Side-chain chemistry of a nanobody against a tRNA methyltransferase

A surface that mixes charged and hydrophobic side chains poses a chemical problem: a binder must cover the nonpolar patches without stripping water from charges it cannot pair. This site on tRNA 5-hydroxyuridine methyltransferase from Eubacteriales is such a surface, and the binder is a nanobody. All structures and binding effects described here are computed, not measured.

Target sequence: MFYPFALEKYLEDLLPPRDELLLEMERTALEETIPVVTPAVGNFLQMLVRFCGARKILELGTAIGYSTIYLGRGAEENGGRVLTVDMNRGRLDRAREYVKRAGLAETVDFRPENALHFLRGNKERFDLIFIDAAKGEYPEYLELTVPFLNPGGLLVVDNVLFRGWVVPGAVYEPKYERMVSRMRKFLDELTALKGFGCSVLPLGDGIALAHKEREPITD

Starting nanobody: QGQLVESGGGLVQPGGSLRLSCADAGDTFRFDSMAWYRQAPGKERELVARISSNGLAVYADFVKGRFTISRDNAKSTLYLQMNSLKPEDTAMYYCARWDSYDNEIDYWGQGTRVTVSA

Modelled complex:
Amino acid sequence: MFYPFALEKYLEDLLPPRDELLLEMERTALEETIPVVTPAVGNFLQMLVRFCGARKILELGTAIGYSTIYLGRGAEENGGRVLTVDMNRGRLDRAREYVKRAGLAETVDFRPENALHFLRGNKERFDLIFIDAAKGEYPEYLELTVPFLNPGGLLVVDNVLFRGWVVPGAVYEPKYERMVSRMRKFLDELTALKGFGCSVLPLGDGIALAHKEREPITD
Amino acid sequence: QGQLVESGGGLVQPGGSLRLSCADAGDTFRFDSMAWYRQAPGKERELVARISSNGLAVYADFVKGRFTISRDNAKSTLYLQMNSLKPEDTAMYYCARWDSYDNEIDYWGQGTRVTVSA
Repeated sequence: MFYPFALEKYLEDLLPPRDELLLEMERTALEETIPVVTPAVGNFLQMLVRFCGARKILELGTAIGYSTIYLGRGAEENGGRVLTVDMNRGRLDRAREYVKRAGLAETVDFRPENALHFLRGNKERFDLIFIDAAKGEYPEYLELTVPFLNPGGLLVVDNVLFRGWVVPGAVYEPKYERMVSRMRKFLDELTALKGFGCSVLPLGDGIALAHKEREPITD
Repeated sequence: QGQLVESGGGLVQPGGSLRLSCADAGDTFRFDSMAWYRQAPGKERELVARISSNGLAVYADFVKGRFTISRDNAKSTLYLQMNSLKPEDTAMYYCARWDSYDNEIDYWGQGTRVTVSA
């Protein structure tokens, strides 16, 4: 997204070929104007799950399950599971069918619920949390997810650069001001977290990574 | 008003070709899905083709391989190459930008007329 188009295309062409199911989902998402992560982000998520050895994964924002399949494929290699939360029941029904066709029915659990409501009632801890839901709520998602991340766990947040408008002095239409302001607040709070190592990457529309330090050995 | 300006329409004989262009004056073109729509006299506006930010394209059934949508993100320009034109392709052609924030079409161009007649 933030590189010259030729470079972005070149990098996409280096990705592992997507299977027919993922390609079908990409076409369906485009036809129905359903937002899904790029293949580059999807592949990156699967790699992160593998690198972290994550076994308990939370996804906020399912849509039709595109990122869910990448997360699920990574989780299955670790003997793990994905819990994915979205309030859109119609899209979740389709996500469930795609996940089943991917052979991941026993790996992925679906929760038809508002993400903030789910988080406020949650008692489970996770090794990796992927946030890809309502961007205006990212500061609240951050606050509510941090307590549920296991030591050594990873928080991954999509679309954190919001077309680059988070940069001070960026020009954008007034209707985006609230979203830009909320995203800047989120980035300030994320990078100020004690006990976390953070990195923000210009992959897709920006990916934030926050790694929760393992508990130190105390005297 | 819209930030999208179409061009390239005109009068052409059946079997002919035209290339439509749509220039986006904004700086968000590379992030957006873009589309061509058309509206024939007395008919509702209908999708012709849509292209994602990374170049994946989908087409209406009536295109049948005759049209190609493409984009040049460096120039913030959307294209529609129209080959083997038929009289039923006569319409006003509109460029549209999808706003993922609002999950709806954000802007329409003013349109460019394509007339296919002997």

Numbering runs sequentially along each chain rather than by an antibody scheme. Every mutation is in the nanobody, whose binding loops are CDR1, CDR2 and CDR3. Each mutant is compared with the baseline, the best design so far.

Phe31Leu + Asp106Tyr changes two loops. In CDR1, Phe31 rests against target Met1, Phe2 and Arg163; in CDR3, Asp106 pairs with target Lys175 but lies near the like charge of Glu173. Predicted binding is far weaker, and the starting design remains the baseline. The mutant cannot be placed reliably on the target, so contacts cannot explain the loss or assign it to either mutation.

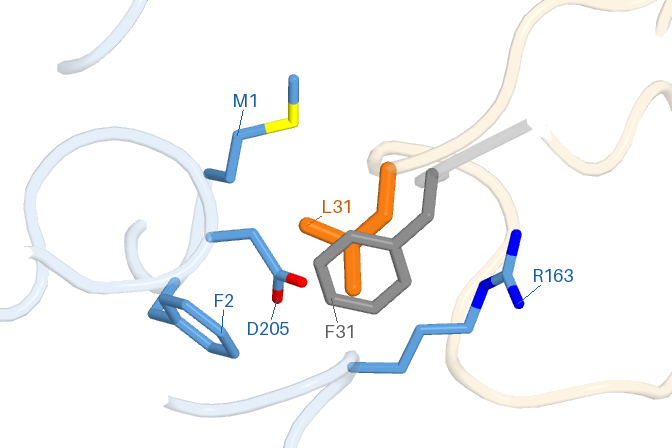
Phe31Leu, with the old side chain gray, the new one orange, and target Met1, Phe2, Arg163 and Asp205 blue. In every panel, a dashed line is a polar contact in that particular model; some don't hold up in repeat predictions, and the text doesn't count them.

Asp102Leu replaces a CDR3 residue that forms a salt bridge with target Lys175. The mutation is expected to enhance affinity and joins the baseline. Leucine lies against target Lys175 and Tyr176, while binder Tyr101 gains a hydrogen bond to target Asp205. Nonpolar contact here may be worth more than a salt bridge competing with water.

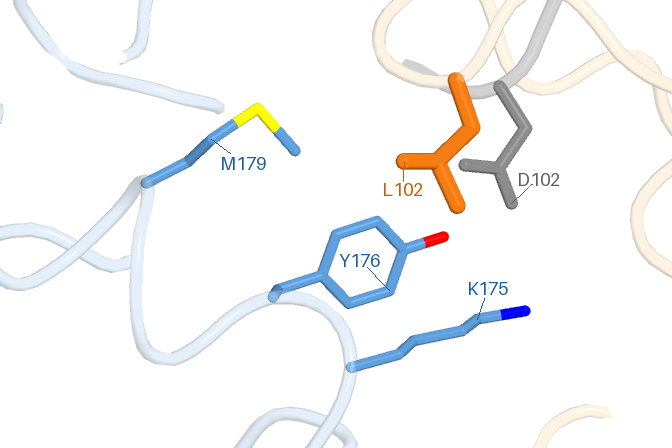
Asp102Leu beside target Lys175, Tyr176 and Met179.

Tyr101Asn + Leu102Tyr alters that leucine and its CDR3 neighbor, which touches target Lys135, Phe162, Arg163 and Met179 besides bonding to Asp205. Predicted binding is about the same, so the baseline stays. Asn101 hydrogen-bonds to target Lys135 and Tyr102 to the backbone of target Lys175, perhaps offsetting the lost bond.

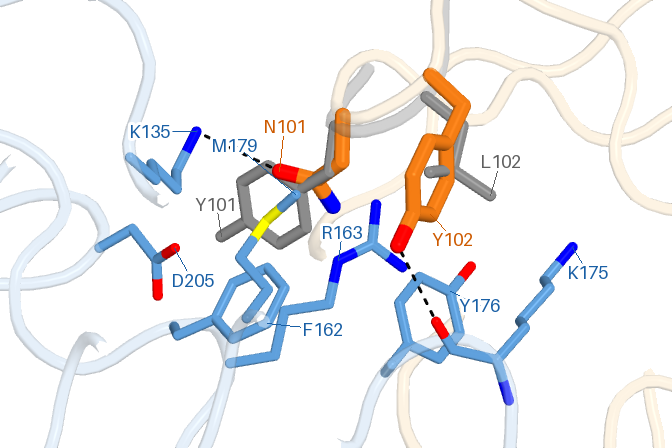
Tyr101Asn + Leu102Tyr among target Lys135, Phe162, Lys175, Tyr176 and Met179.

Asp99Trp exchanges a CDR3 carboxylate that pairs with target Arg163 and hydrogen-bonds to Tyr176. The mutant is inferior by the score and is set aside. Tryptophan contacts target Phe162, Arg163, Trp165 and Tyr176, but this wider coverage apparently cannot repay the lost polar interactions.

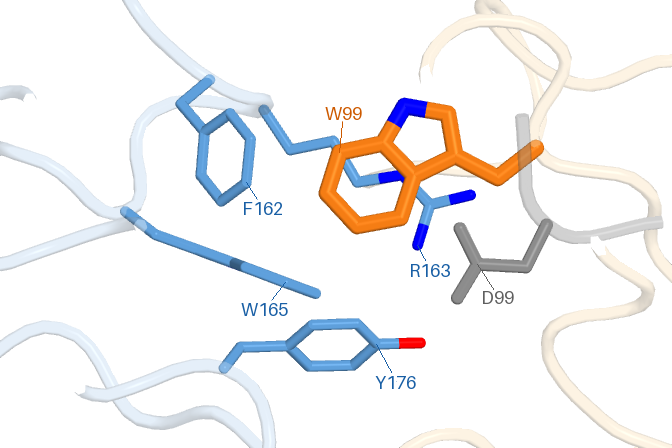
Asp99Trp with target Phe162, Arg163, Trp165 and Tyr176.

In Asn54His + Tyr101Met, the old residues hydrogen-bond to target Glu12, from CDR2, and Asp205, from CDR3. Expected affinity hardly moves, and neither mutation is kept. Histidine preserves the Glu12 bond, and methionine still meets target Lys135, Phe162 and Arg163, which may make them adequate substitutes.

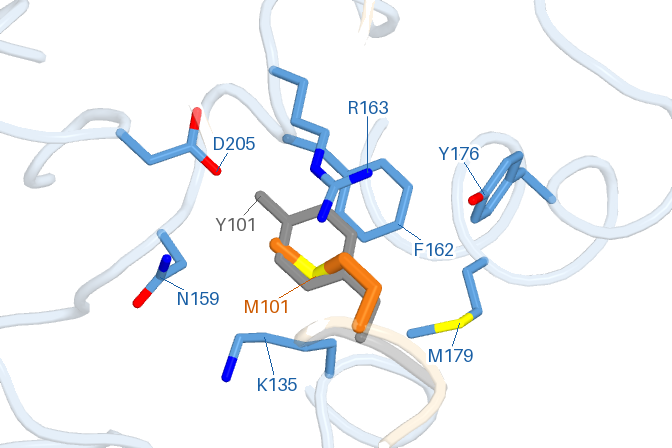
Tyr101Met near target Lys135, Phe162, Arg163 and Asp205.

Trp98Tyr + Tyr101Ile varies the same tyrosine along with a CDR3 tryptophan that leans on target Thr33. The score is essentially level, leaving the baseline in place. Tyr98 bonds to the Thr33 backbone, and Ile101 reaches target Trp165 and Tyr176, possibly compensating for losing Asp205.

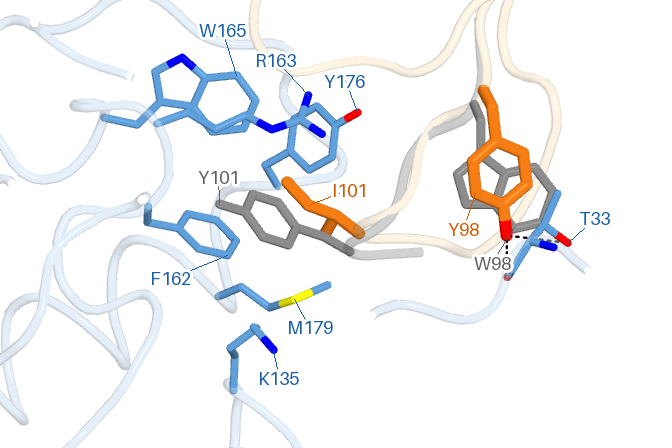
Trp98Tyr + Tyr101Ile with target Thr33, Phe162, Arg163, Trp165 and Tyr176.

Thr28Phe + Asn103Glu replaces a CDR1 threonine lying against target Arg163 and Trp165 and a CDR3 asparagine that grazes target Pro35. The pair is predicted to stabilize the complex, and both mutations carry forward. Phe28 keeps the same partners, while Glu103 settles against Pro35 and forms a salt bridge with target Arg91. Binder Tyr101 also gains a hydrogen bond to target Asn159. The new charge pair is a plausible contributor, but neither mutation is tested alone.

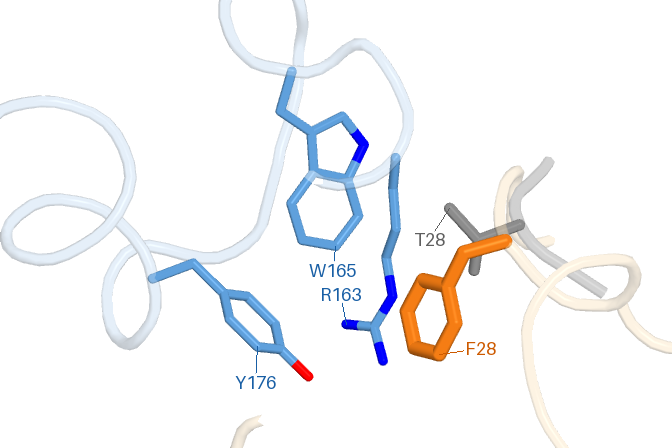
Thr28Phe beside target Arg163, Trp165 and Tyr176.

Tyr101Arg puts a positive charge where the tyrosine contacts target Lys135, Phe162 and Arg163 and bonds to Asn159 and Asp205. Predicted binding is weaker, so tyrosine stays. Arginine forms a salt bridge with Asp205 but sits close to Arg163. Repulsion and the lost Asn159 bond probably outweigh the gain.

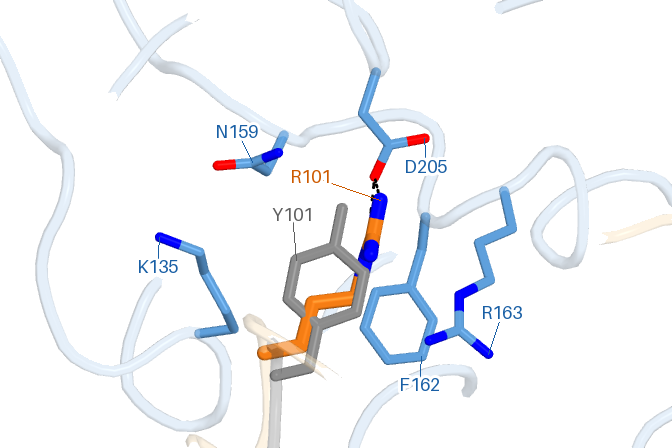
Tyr101Arg among target Lys135, Asn159, Phe162, Arg163 and Asp205.

Asp32Phe changes a CDR1 residue salt-bridged to target Arg163. This mutant is superior by the score and becomes the baseline. The ring lies against Arg163, and binder Arg97 gains a salt bridge with target Glu173. Aromatic faces can interact favorably with arginine, and since binder Asp99 already pairs with Arg163, a ring may be more useful than another carboxylate.

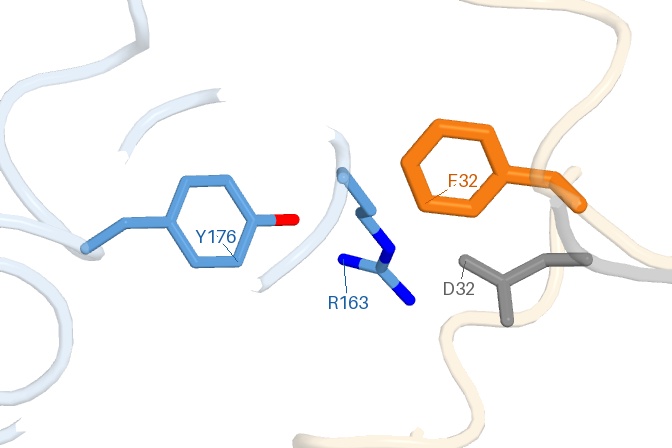
Asp32Phe with target Arg163 and Tyr176.

Ile51Thr alters a CDR2 residue that only brushes target Leu30. No real change in affinity is predicted, and isoleucine is retained. Threonine is just as peripheral, which likely explains the indifference.

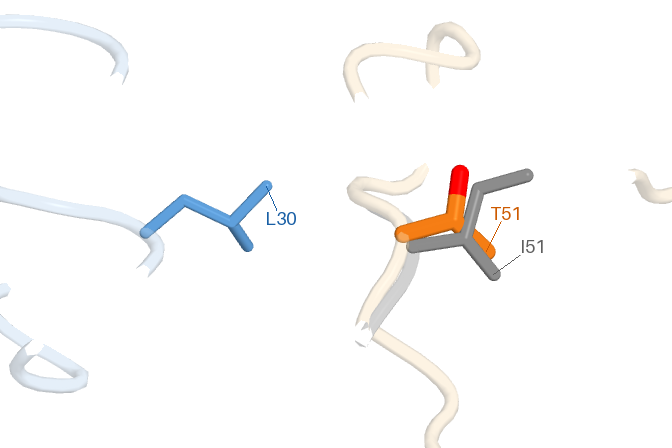
Ile51Thr near target Leu30.

Trp98Thr shrinks the CDR3 side chain resting on target Thr33. The mutant scores about the same and is not adopted. Threonine maintains that contact, suggesting that much of the large ring is dispensable.

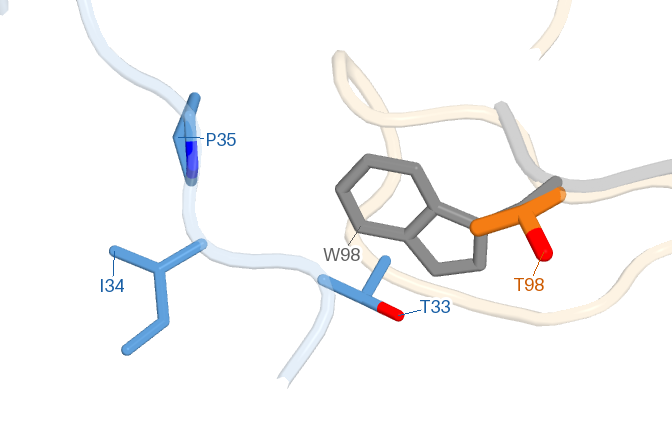
Trp98Thr beside target Thr33, Ile34 and Pro35.

Trp98Phe offers target Thr33 a smaller ring in place of the same tryptophan. Modelled binding is again similar, and the baseline holds. Phenylalanine also reaches Thr33, so this contact does not seem to need the indole nitrogen.

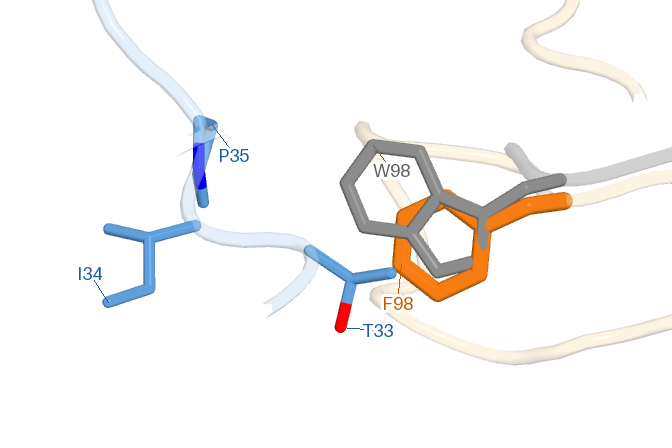
Trp98Phe beside target Thr33, Ile34 and Pro35.

Asn54Leu swaps the CDR2 amide bonded to target Glu12 for a hydrocarbon. Predicted stability is little changed, and asparagine remains. Leucine merely skims target Phe5, Glu8, Lys9 and Glu12. The hydrogen bond appears to be worth little, perhaps because water readily replaces it.

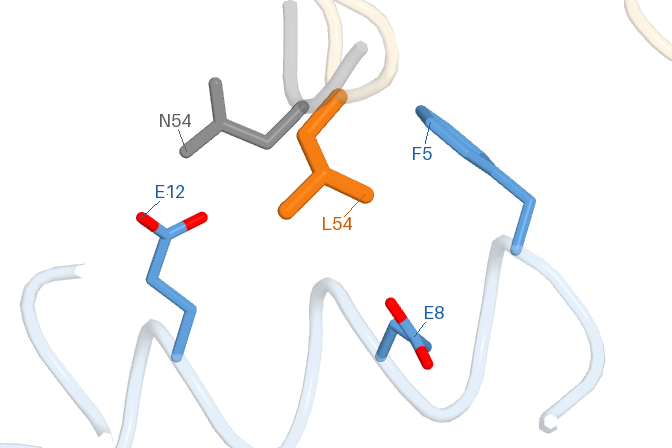
Asn54Leu with target Phe5, Glu8 and Glu12.

Phe28Thr + Trp98Ile replaces two aromatics, which in this baseline touch target Trp165 and Thr33, respectively. Predicted binding is stronger, and both mutations enter the baseline. The smaller residues keep those partners, while binder Arg30 regains a salt bridge with target Glu8 and a hydrogen bond to the Tyr3 backbone. Less bulk may let the loops sit better, though the two effects cannot be separated.

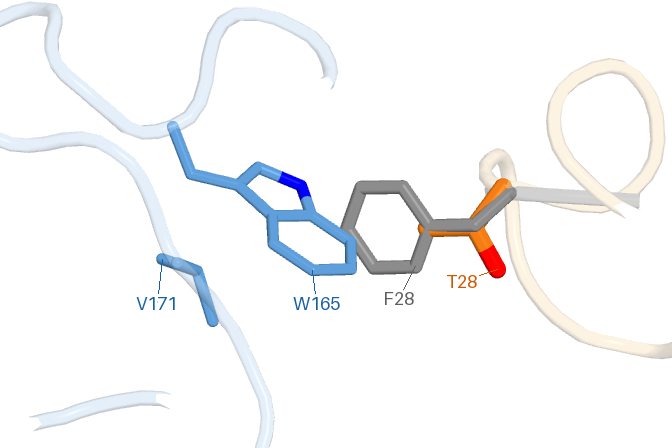
Phe28Thr near target Trp165 and Val171.

Ile98Ser makes the CDR3 residue against target Thr33 smaller and polar. It is expected to reduce affinity, so isoleucine stays. Serine scarcely reaches Thr33, and binder Arg30 loses its links to target Tyr3 and Glu8. Given that threonine is tolerated in the earlier baseline, the position seems to need enough bulk to hold the contact.

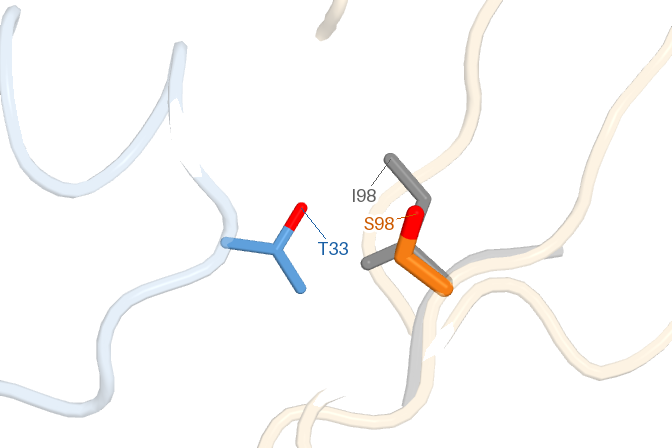
Ile98Ser with target Thr33.

Phe31Asp + Tyr101Leu replaces the CDR1 ring on target Met1 and Arg163 and the CDR3 tyrosine bonded to target Asn159 and Asp205. The combination is predicted to destabilize the complex and is dropped. Asp31 retains only Arg163, and Leu101 touches target Phe162 and Arg163 without either hydrogen bond. Either mutation could be responsible, although tolerance of other uncharged residues at position 101 casts some suspicion on position 31.

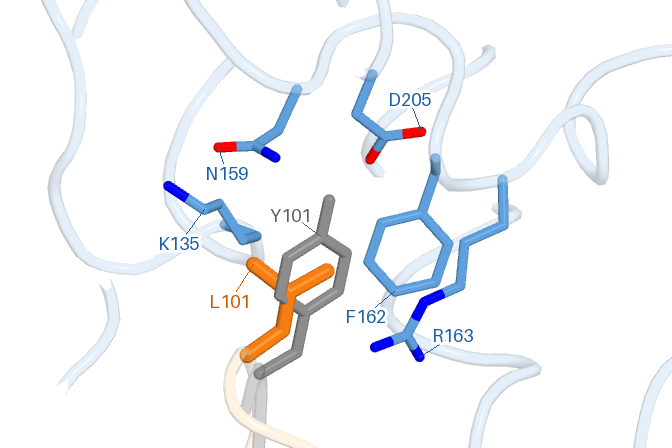
Tyr101Leu among target Lys135, Asn159, Phe162, Arg163 and Asp205.

Ser33Thr adds a methyl group to a CDR1 residue in marginal contact with target Leu30. The mutant is inferior by the score, and serine is kept. Threonine makes no closer contact, but binder Arg30 loses its bonds to target Tyr3 and Glu8. The local contacts do not explain this; the added branch may shift the loop.

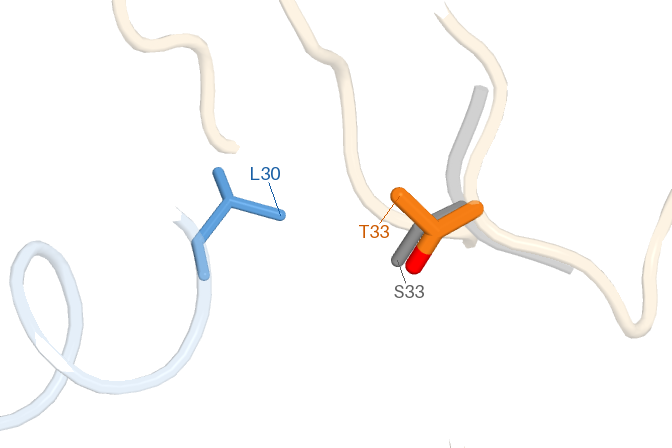
Binder Ser33Thr near target Leu30.

The best design overall carries Asp32Phe + Trp98Ile + Asp102Leu + Asn103Glu, with position 28 back at threonine. Its modelled interface is confident, and its predicted binding is far stronger than that of the starting nanobody.

Final nanobody: QGQLVESGGGLVQPGGSLRLSCADAGDTFRFFSMAWYRQAPGKERELVARISSNGLAVYADFVKGRFTISRDNAKSTLYLQMNSLKPEDTAMYYCARIDSYLEEIDYWGQGTRVTVSA

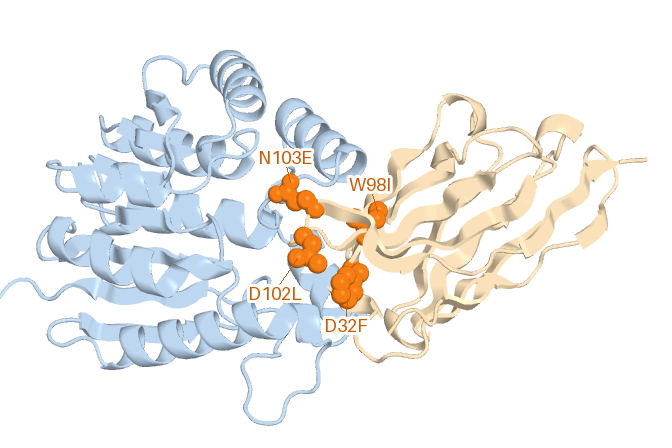
The whole final complex, with the target pale blue, the binder pale orange, and side chains that differ from the start as orange spheres.

The predictions favor a binder that meets this target's basic residues with both nonpolar surface and selected charges. Around target Arg163, that means binder Phe31 and Phe32 together with the carboxylate of Asp99. Against target Lys175 and Tyr176, leucine is preferred to aspartate at binder position 102. The favored design also pairs binder Glu103 with target Arg91 and binder Arg30 with target Glu8, while its unvaried Arg50, Leu56 and Val58 cover the area around target Leu30.

Binder position 98 needs a side chain large enough to rest on target Thr33, but it need not be aromatic. Position 101 suits an uncharged residue against target Phe162, with tyrosine adding hydrogen bonds, and positions 51 and 54 appear permissive. The predictions argue against tryptophan at 99, arginine at 101, serine at 98 and threonine at 33 in the binder. They also suggest caution in replacing Phe31, though that evidence comes only from double mutants.